Biochemist: The target is large ribosomal subunit protein uL29: MTVLHVQEIRDMTPAEREAELDDLKTELLNARAVQAAGGAPENPGRIKELRKAIARIKTIQGEEGDLQENE

The starting binder is a nanobody: QVQLQESGGGLVQAGGSLTLSCAVSGLTDSNAVLGWFRQAPGKEREFVAAIVTGDGNTYYTDSVKGRFTISRDNAKNTVFLQMNSLKPEDTAVYYCAADTVDVSDSSGYGEDWWYWGQGTQVTVSS

Structure prediction before any mutation:
Amino acid sequence: MTVLHVQEIRDMTPAEREAELDDLKTELLNARAVQAAGGAPENPGRIKELRKAIARIKTIQGEEGDLQENE
Amino acid sequence: QVQLQESGGGLVQAGGSLTLSCAVSGLTDSNAVLGWFRQAPGKEREFVAAIVTGDGNTYYTDSVKGRFTISRDNAKNTVFLQMNSLKPEDTAVYYCAADTVDVSDSSGYGEDWWYWGQGTQVTVSS
């Protein structure tokens, strides 16, 4: 996973940001499943970086209005 | 709200097979861990198997590898646990569980990561 800078995230379309968010969530959930299964822990620093990246994308989604209701 | 409803438990002879099902509703995030835990009398609840919905990766505790298979039917929001070559030590209440990511609310609480069903009894007789 390449470290994403804020400007790179802002340059994404709403669909691109949602796709990146899904990818990061999947990686984080895999890391937690490994822990649950009693396997070797993921790198703790990687889990922290995944959480930060997810939070940053969600913040920018809010700033850009990506999640505005279509209903 | 995420809701989980187990079924398929029962009494089975050692060496036999059983399939557990879990109906999942209320899951709004396309990314989750869905899985099974079990609790034998007098013991702590232990992990059995999980599937990550985003990529389909599966995970198993060592004592069930090769005997149990977790799978999922996306169209029906159903998770299955196929249990083969059952042993008396597999006797337990089996719980369906789900874990989701909520970064805005995430604090590492166990409750936020795992939603639980009511459990289904599996009894393996020798």
């Amino acid at each position: 996973m390449t470290v994403l800078h804020v400007q790179e995230i802002r340059d994404m379309t709403p669909a691109e940001r949602e796709a990146e968010l899904d990818d990061l969530k999947t990686e984080l959930l895999n890391a937690r499943a490994v822990q649950a299964a009693g396997g070797a822990p993921e790198n703790p620093g990687r889990i922290k970086e995944l959480r930060k990246a997810i939070a940053r994308i969600k913040t920018i989604q809010g700033e850009e209005g990506d999640l505005q209701e279509n209903e | 709200q995420v809701q989980l409803q187990e079924s398929g438990g029962g009494l089975v002879q050692a060496g036999g097979s059983l399939t557990l099902s879990c109906a999942v509703s209320g899951l709004t995030d396309s990314n989750a861990v869905l899985g099974w835990f079990r609790q034998a009398p007098g013991k702590e609840r232990e992990f059995v198997a999980a599937i990550v919905t985003g990529d389909g990766n599966t995970y198993y505790t060592d004592s069930v590898k090769g005997r149990f298979t977790i799978s999922r039917d996306n169209a029906k929001n159903t998770v299955f646990l196929q249990m083969n070559s059952l042993k008396p030590e597999d006797t337990a209440v089996y719980y369906c569980a789900a874990d989701t990511v909520d970064v805005s609310d995430s604090s590492g609480y166990g409750e936020d990561w795992w939603y639980w069903g009511q459990g289904t009894q599996v009894t393996v007789s020798s």

Where does it sit?

Structural biologist: Mainly along the target helix from Asp22 to Ala37, numbering each chain sequentially rather than by antibody convention. All structures and binding effects here are computed, and none has been tested experimentally.

Biochemist: The first step changes valine 33 to isoleucine, in CDR1.

Structural biologist: That is predicted to strengthen binding. Both side chains rest on the target's Leu29 and Ala33, and the extra carbon probably fills that nonpolar patch better. This becomes the template, the design we build on.

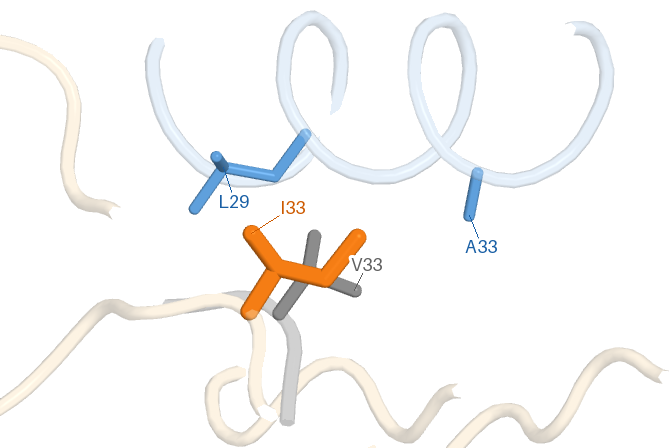
Valine 33 to isoleucine beside Leu29 and Ala33, with the old side chain gray, the new orange and target residues blue. In every panel, a dashed line is a polar contact in that particular model; a bond that most other predictions lack is treated as absent in the text.

Biochemist: Next, in CDR3: aspartate 99 to tyrosine, valine 101 to isoleucine and glycine 110 to valine.

Structural biologist: Predicted binding strengthens, and all three stay. Tyr99 trades a salt bridge to target Arg32 for a hydrogen bond and packing against it and Leu29. Ile101 still meets target Lys25, Leu28 and Leu29. Val110 gains target Arg51, Ile54 and Ala55, including a backbone hydrogen bond to Arg51. Added nonpolar contact may help, but the pose also shifts and the credit can't be divided.

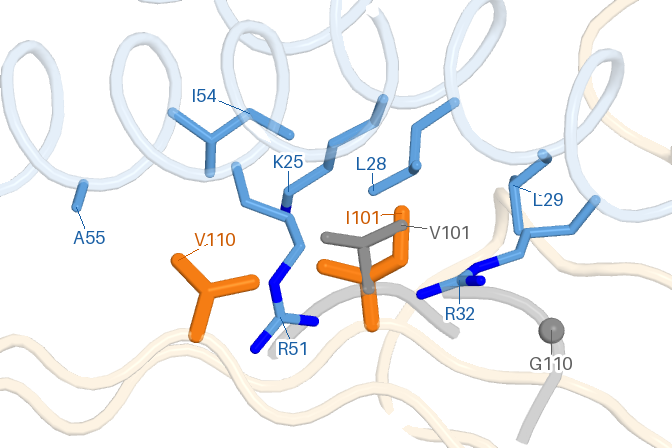
Valine 101 to isoleucine and glycine 110 to valine, with target Leu28, Leu29, Arg51 and Ile54.

Biochemist: What about valine 52 to threonine, in CDR2?

Structural biologist: It is expected to weaken binding. Valine lies against target Leu29 and Asn30, while threonine only grazes them. A hydroxyl seems a poor substitute for a methyl here.

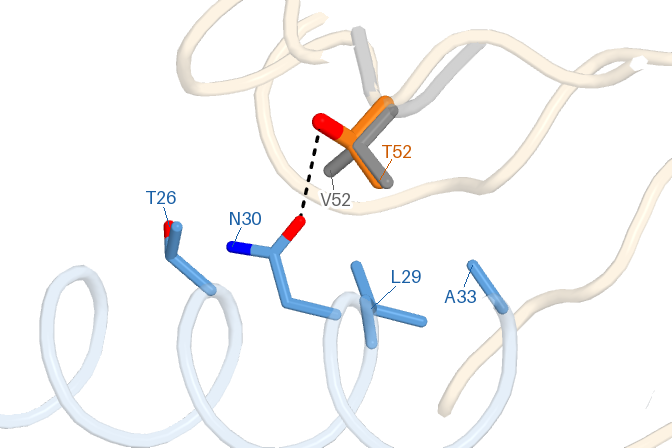
Valine 52 to threonine near target Leu29 and Asn30.

Biochemist: Aspartate 112 to glutamine, in CDR3?

Structural biologist: Predicted binding hardly moves, so the template stands. Salt bridges to target Arg32 and Arg51 give way to a hydrogen bond with Arg32. The contacts don't explain why that costs so little.

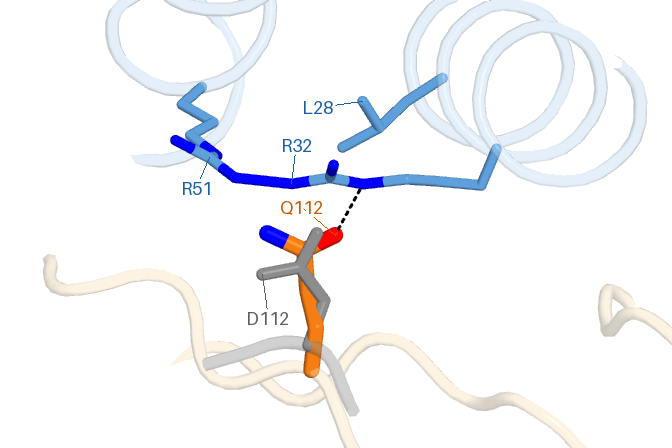
Aspartate 112 to glutamine near target Arg32 and Arg51.

Biochemist: And tyrosine 59 to phenylalanine, in CDR2?

Structural biologist: No real difference is predicted. The hydrogen bond to target Asn30 goes, but the ring still covers Ala33 and Val34, suggesting the hydroxyl is dispensable. The template keeps tyrosine.

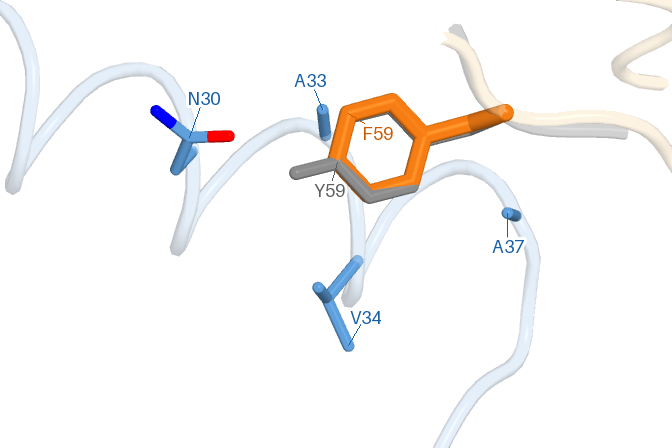
Tyrosine 59 to phenylalanine beside target Asn30, Ala33 and Val34.

Biochemist: Now aspartate 112 to glutamate.

Structural biologist: This is predicted to strengthen binding and joins the template. Both acids pair with target Arg32 and Arg51, though the binder's Tyr99 now loses its hydrogen bond. The longer side chain may reach the arginines more comfortably.

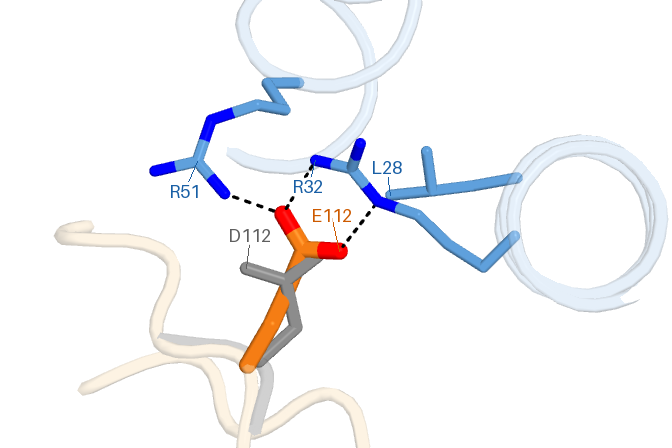
Aspartate 112 to glutamate with target Arg32 and Arg51.

Biochemist: Then isoleucine 33 to tyrosine, tyrosine 99 to tryptophan and serine 104 to tyrosine?

Structural biologist: Together they are predicted to weaken binding greatly, and no reliable pose emerges. Ile33 and Tyr99 both pressed on target Leu29 and Arg32, while Ser104, in CDR3, skimmed target Lys58. Three bulkier side chains may crowd the interface.

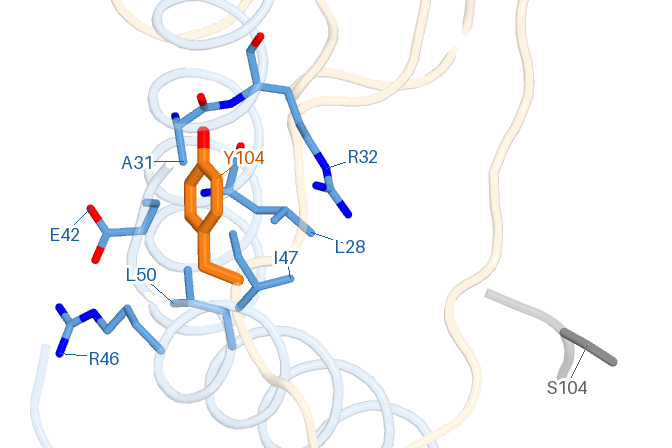
Serine 104 to tyrosine, overlaid on the earlier pose, near target Leu28, Ala31 and Arg32.

Biochemist: How does serine 30 to lysine fare, in CDR1?

Structural biologist: Expected binding stays level. Lysine adds a salt bridge to target Asp22 where serine had no stable partner, but the binder's Asn31 loses a hydrogen bond to Asp22's backbone, perhaps offsetting it. Serine remains.

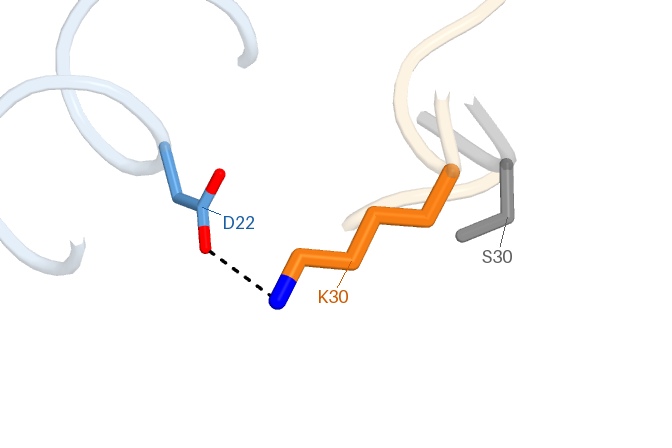
Serine 30 to lysine beside target Asp22.

Biochemist: Tryptophan 113 to glycine, in CDR3?

Structural biologist: The prediction is essentially unchanged, as is the template. Tryptophan touched target Arg32 in the starting design, but by now neither it nor glycine makes lasting contact.

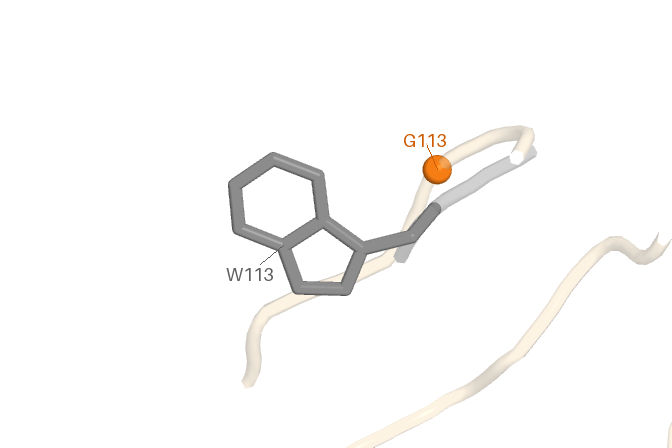
Tryptophan 113 to glycine, with no target residue close enough to draw.

Biochemist: Take isoleucine 33 to threonine, valine 52 to leucine and glutamate 112 to aspartate.

Structural biologist: Binding is predicted to weaken sharply, with no dependable pose. Aspartate undoes an earlier gain, and the other changes alter two binder residues that pack against target Leu29. Their separate costs are unknown.

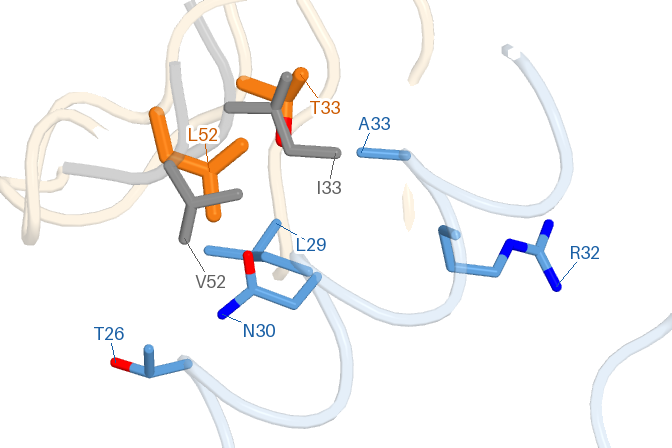
Valine 52 to leucine and isoleucine 33 to threonine around target Leu29, Asn30 and Ala33.

Biochemist: And isoleucine 33 to aspartate, aspartate 105 to threonine and glycine 108 to alanine?

Structural biologist: Much weaker binding is predicted, and the pose is uncertain. Asp33 would bring charge to the target's Leu29 patch, and Thr105, in CDR3, cannot keep a salt bridge to target Lys58. Either could hurt; Gly108 only brushed the target.

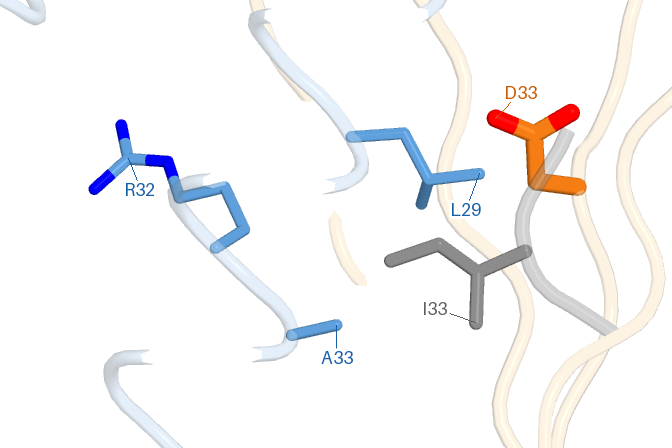
Isoleucine 33 to aspartate near target Leu29, Arg32 and Ala33.

Biochemist: What does glutamate 112 to valine do?

Structural biologist: It is predicted to weaken binding severely. Valine loses both salt bridges and scarcely reaches target Arg51. Since neutral glutamine matched aspartate, losing a polar partner for the arginines probably matters more than charge alone.

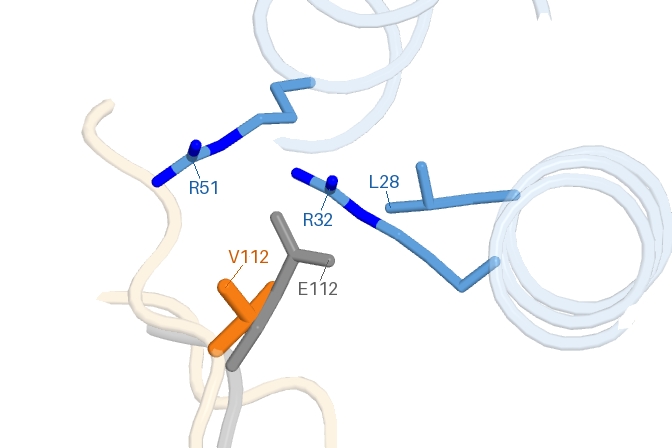
Glutamate 112 to valine near target Arg32 and Arg51.

Biochemist: Isoleucine 101 to glutamine?

Structural biologist: Expected binding drops steeply. Glutamine keeps target Leu29 but loses Lys25 and Leu28. A polar amide likely suits these leucines and the lysine's hydrocarbon stem poorly.

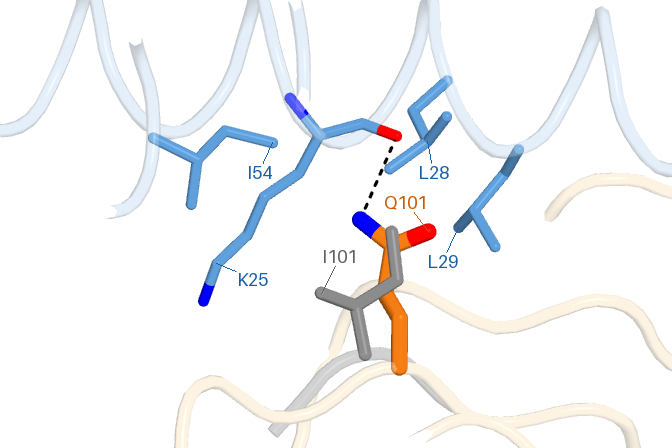
Isoleucine 101 to glutamine beside target Lys25, Leu28 and Leu29.

Biochemist: Next come aspartate 29 to valine, serine 30 to lysine, aspartate 102 to valine and tryptophan 113 to glycine.

Structural biologist: The set is predicted to strengthen binding and becomes the template. Lys30 now pairs with target Glu18, Asp22 and Glu69. Val29 gives up a salt bridge to target Lys25 but removes a like charge near Asp22. Val102 skims target Glu71, and Gly113 has no stable contact. Lys30 and Gly113 each did little alone, so removing the acids may help, perhaps together with the lysine.

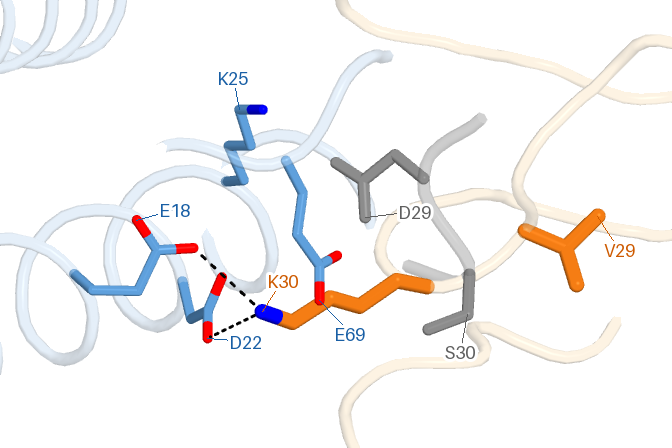
Serine 30 to lysine and aspartate 29 to valine, with target Glu18, Asp22, Lys25 and Glu69.

Biochemist: Then tyrosine 59 to alanine, tyrosine 99 to leucine, isoleucine 101 to leucine and valine 103 to alanine?

Structural biologist: These are expected to weaken binding considerably. Ala59 loses target Asn30 and Val34, Leu99 hardly reaches target Leu29 and Arg32, and Ala103 loosens on target Lys58. Leu101 keeps its partners. Thinner packing is the likely cause.

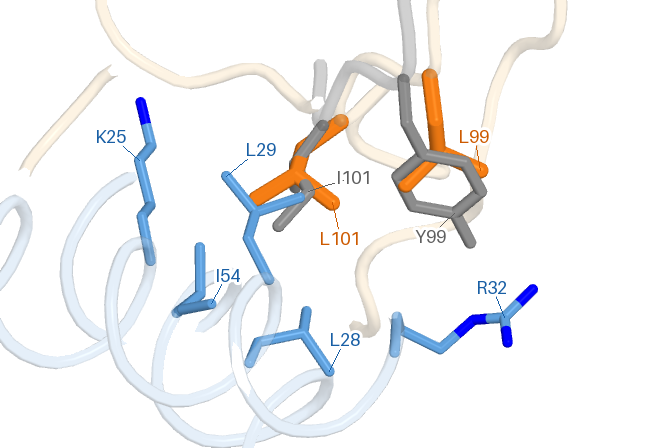
Isoleucine 101 to leucine and tyrosine 99 to leucine near target Leu28, Leu29 and Arg32.

Biochemist: Alanine 32 to glycine, aspartate 55 to arginine and valine 110 to leucine?

Structural biologist: A large loss of binding is predicted. In CDR2, Arg55 exchanges a hydrogen bond to target Asn30 for a salt bridge to Asp23. Leu110 keeps target Arg51 but swaps Ala55 for Ile54, and Gly32, like alanine, just brushes target Leu29. These contacts don't explain so large a drop.

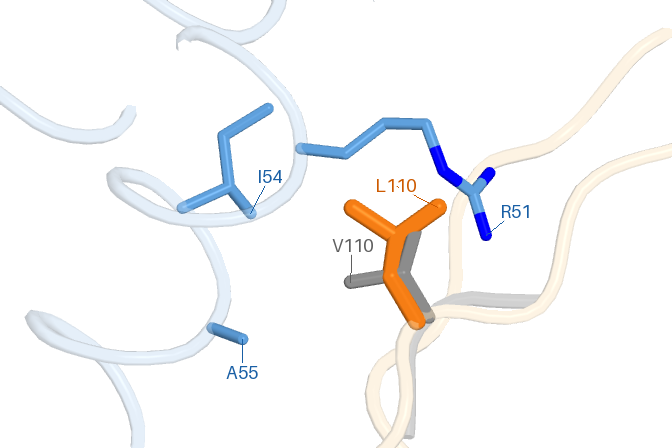
Valine 110 to leucine beside target Arg51, Ile54 and Ala55.

Biochemist: What of asparagine 31 to histidine, valine 52 to serine, tyrosine 99 to tryptophan and valine 102 to tyrosine?

Structural biologist: Modelled binding weakens markedly. His31 gains a hydrogen bond to target Asp22, and Tyr102 finds no stable partner. Ser52 and Trp99 both lose target Leu29, and Trp99 also forfeits the hydrogen bond to Arg32. Uncovering that leucine plausibly contributes.

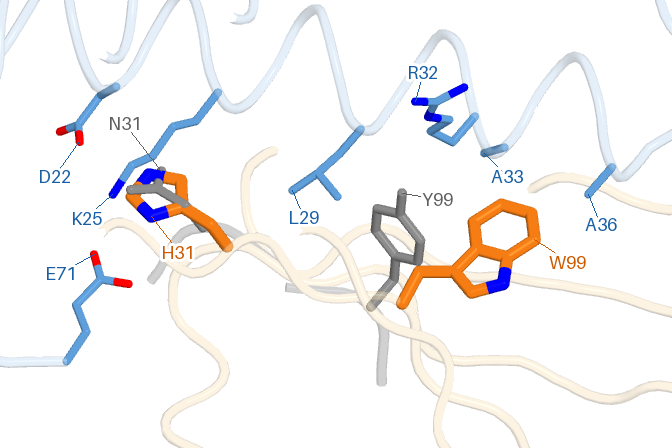
Asparagine 31 to histidine and tyrosine 99 to tryptophan near target Asp22, Leu29 and Arg32.

Biochemist: Now asparagine 57 to aspartate, tyrosine 59 to leucine and tyrosine 99 to phenylalanine.

Structural biologist: They are predicted to weaken binding. Leu59 and Phe99 keep their packing, but Asp57 and Leu59 lose hydrogen bonds to target Asn30, and Phe99 loses its bond to target Arg32. The losses may add up, though dropping Tyr59's hydroxyl alone was tolerated.

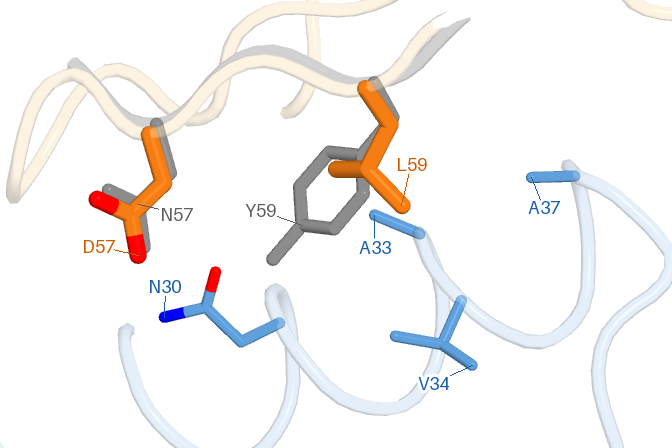
Tyrosine 59 to leucine and asparagine 57 to aspartate near target Asn30, Ala33 and Val34.

Biochemist: Glycine 108 to leucine, in CDR3?

Structural biologist: Predicted binding is about the same. Glycine grazed target Ala55 and leucine makes no lasting contact, so the position seems peripheral. Glycine stays.

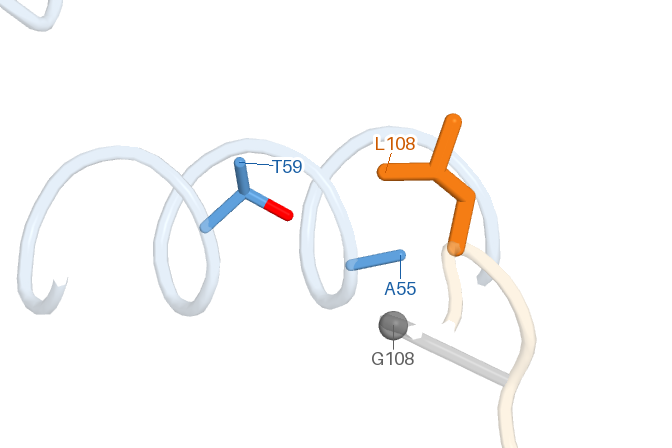
Glycine 108 to leucine near target Ala55 and Thr59.

Biochemist: Which design comes out best?

Structural biologist: The template carrying Val29, Lys30, Ile33, Tyr99, Ile101, Val102, Val110, Glu112 and Gly113. Its interface is confidently modelled, and it is predicted to bind far more strongly than the starting design.

Its sequence is: QVQLQESGGGLVQAGGSLTLSCAVSGLTVKNAILGWFRQAPGKEREFVAAIVTGDGNTYYTDSVKGRFTISRDNAKNTVFLQMNSLKPEDTAVYYCAAYTIVVSDSSGYVEEGWYWGQGTQVTVSS

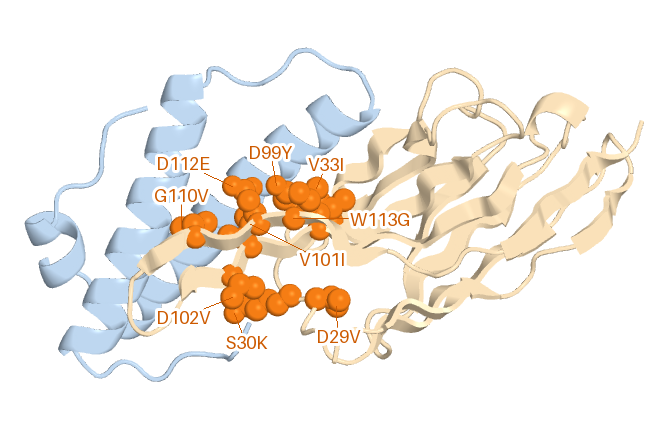
The final complex, target pale blue and binder pale orange, with side chains that differ from the start as orange spheres.

Biochemist: So what does this target want?

Structural biologist: The predictions favor nonpolar cover around target Leu29, from the binder's Ile33, Val52, Ile101 and Tyr99 ring. They favor a long acid, Glu112, for target Arg32 and Arg51. With less certainty, they favor Val110 against target Arg51 and Ala55, a ring at binder position 59 over target Ala33 and Val34, hydrogen bonds to target Asn30, and Lys30 facing the target's acids without Asp29 beside it. They argue against polar replacements at binder positions 52 and 101, a small nonpolar residue at 112, and enlarging or shrinking several packing residues at once.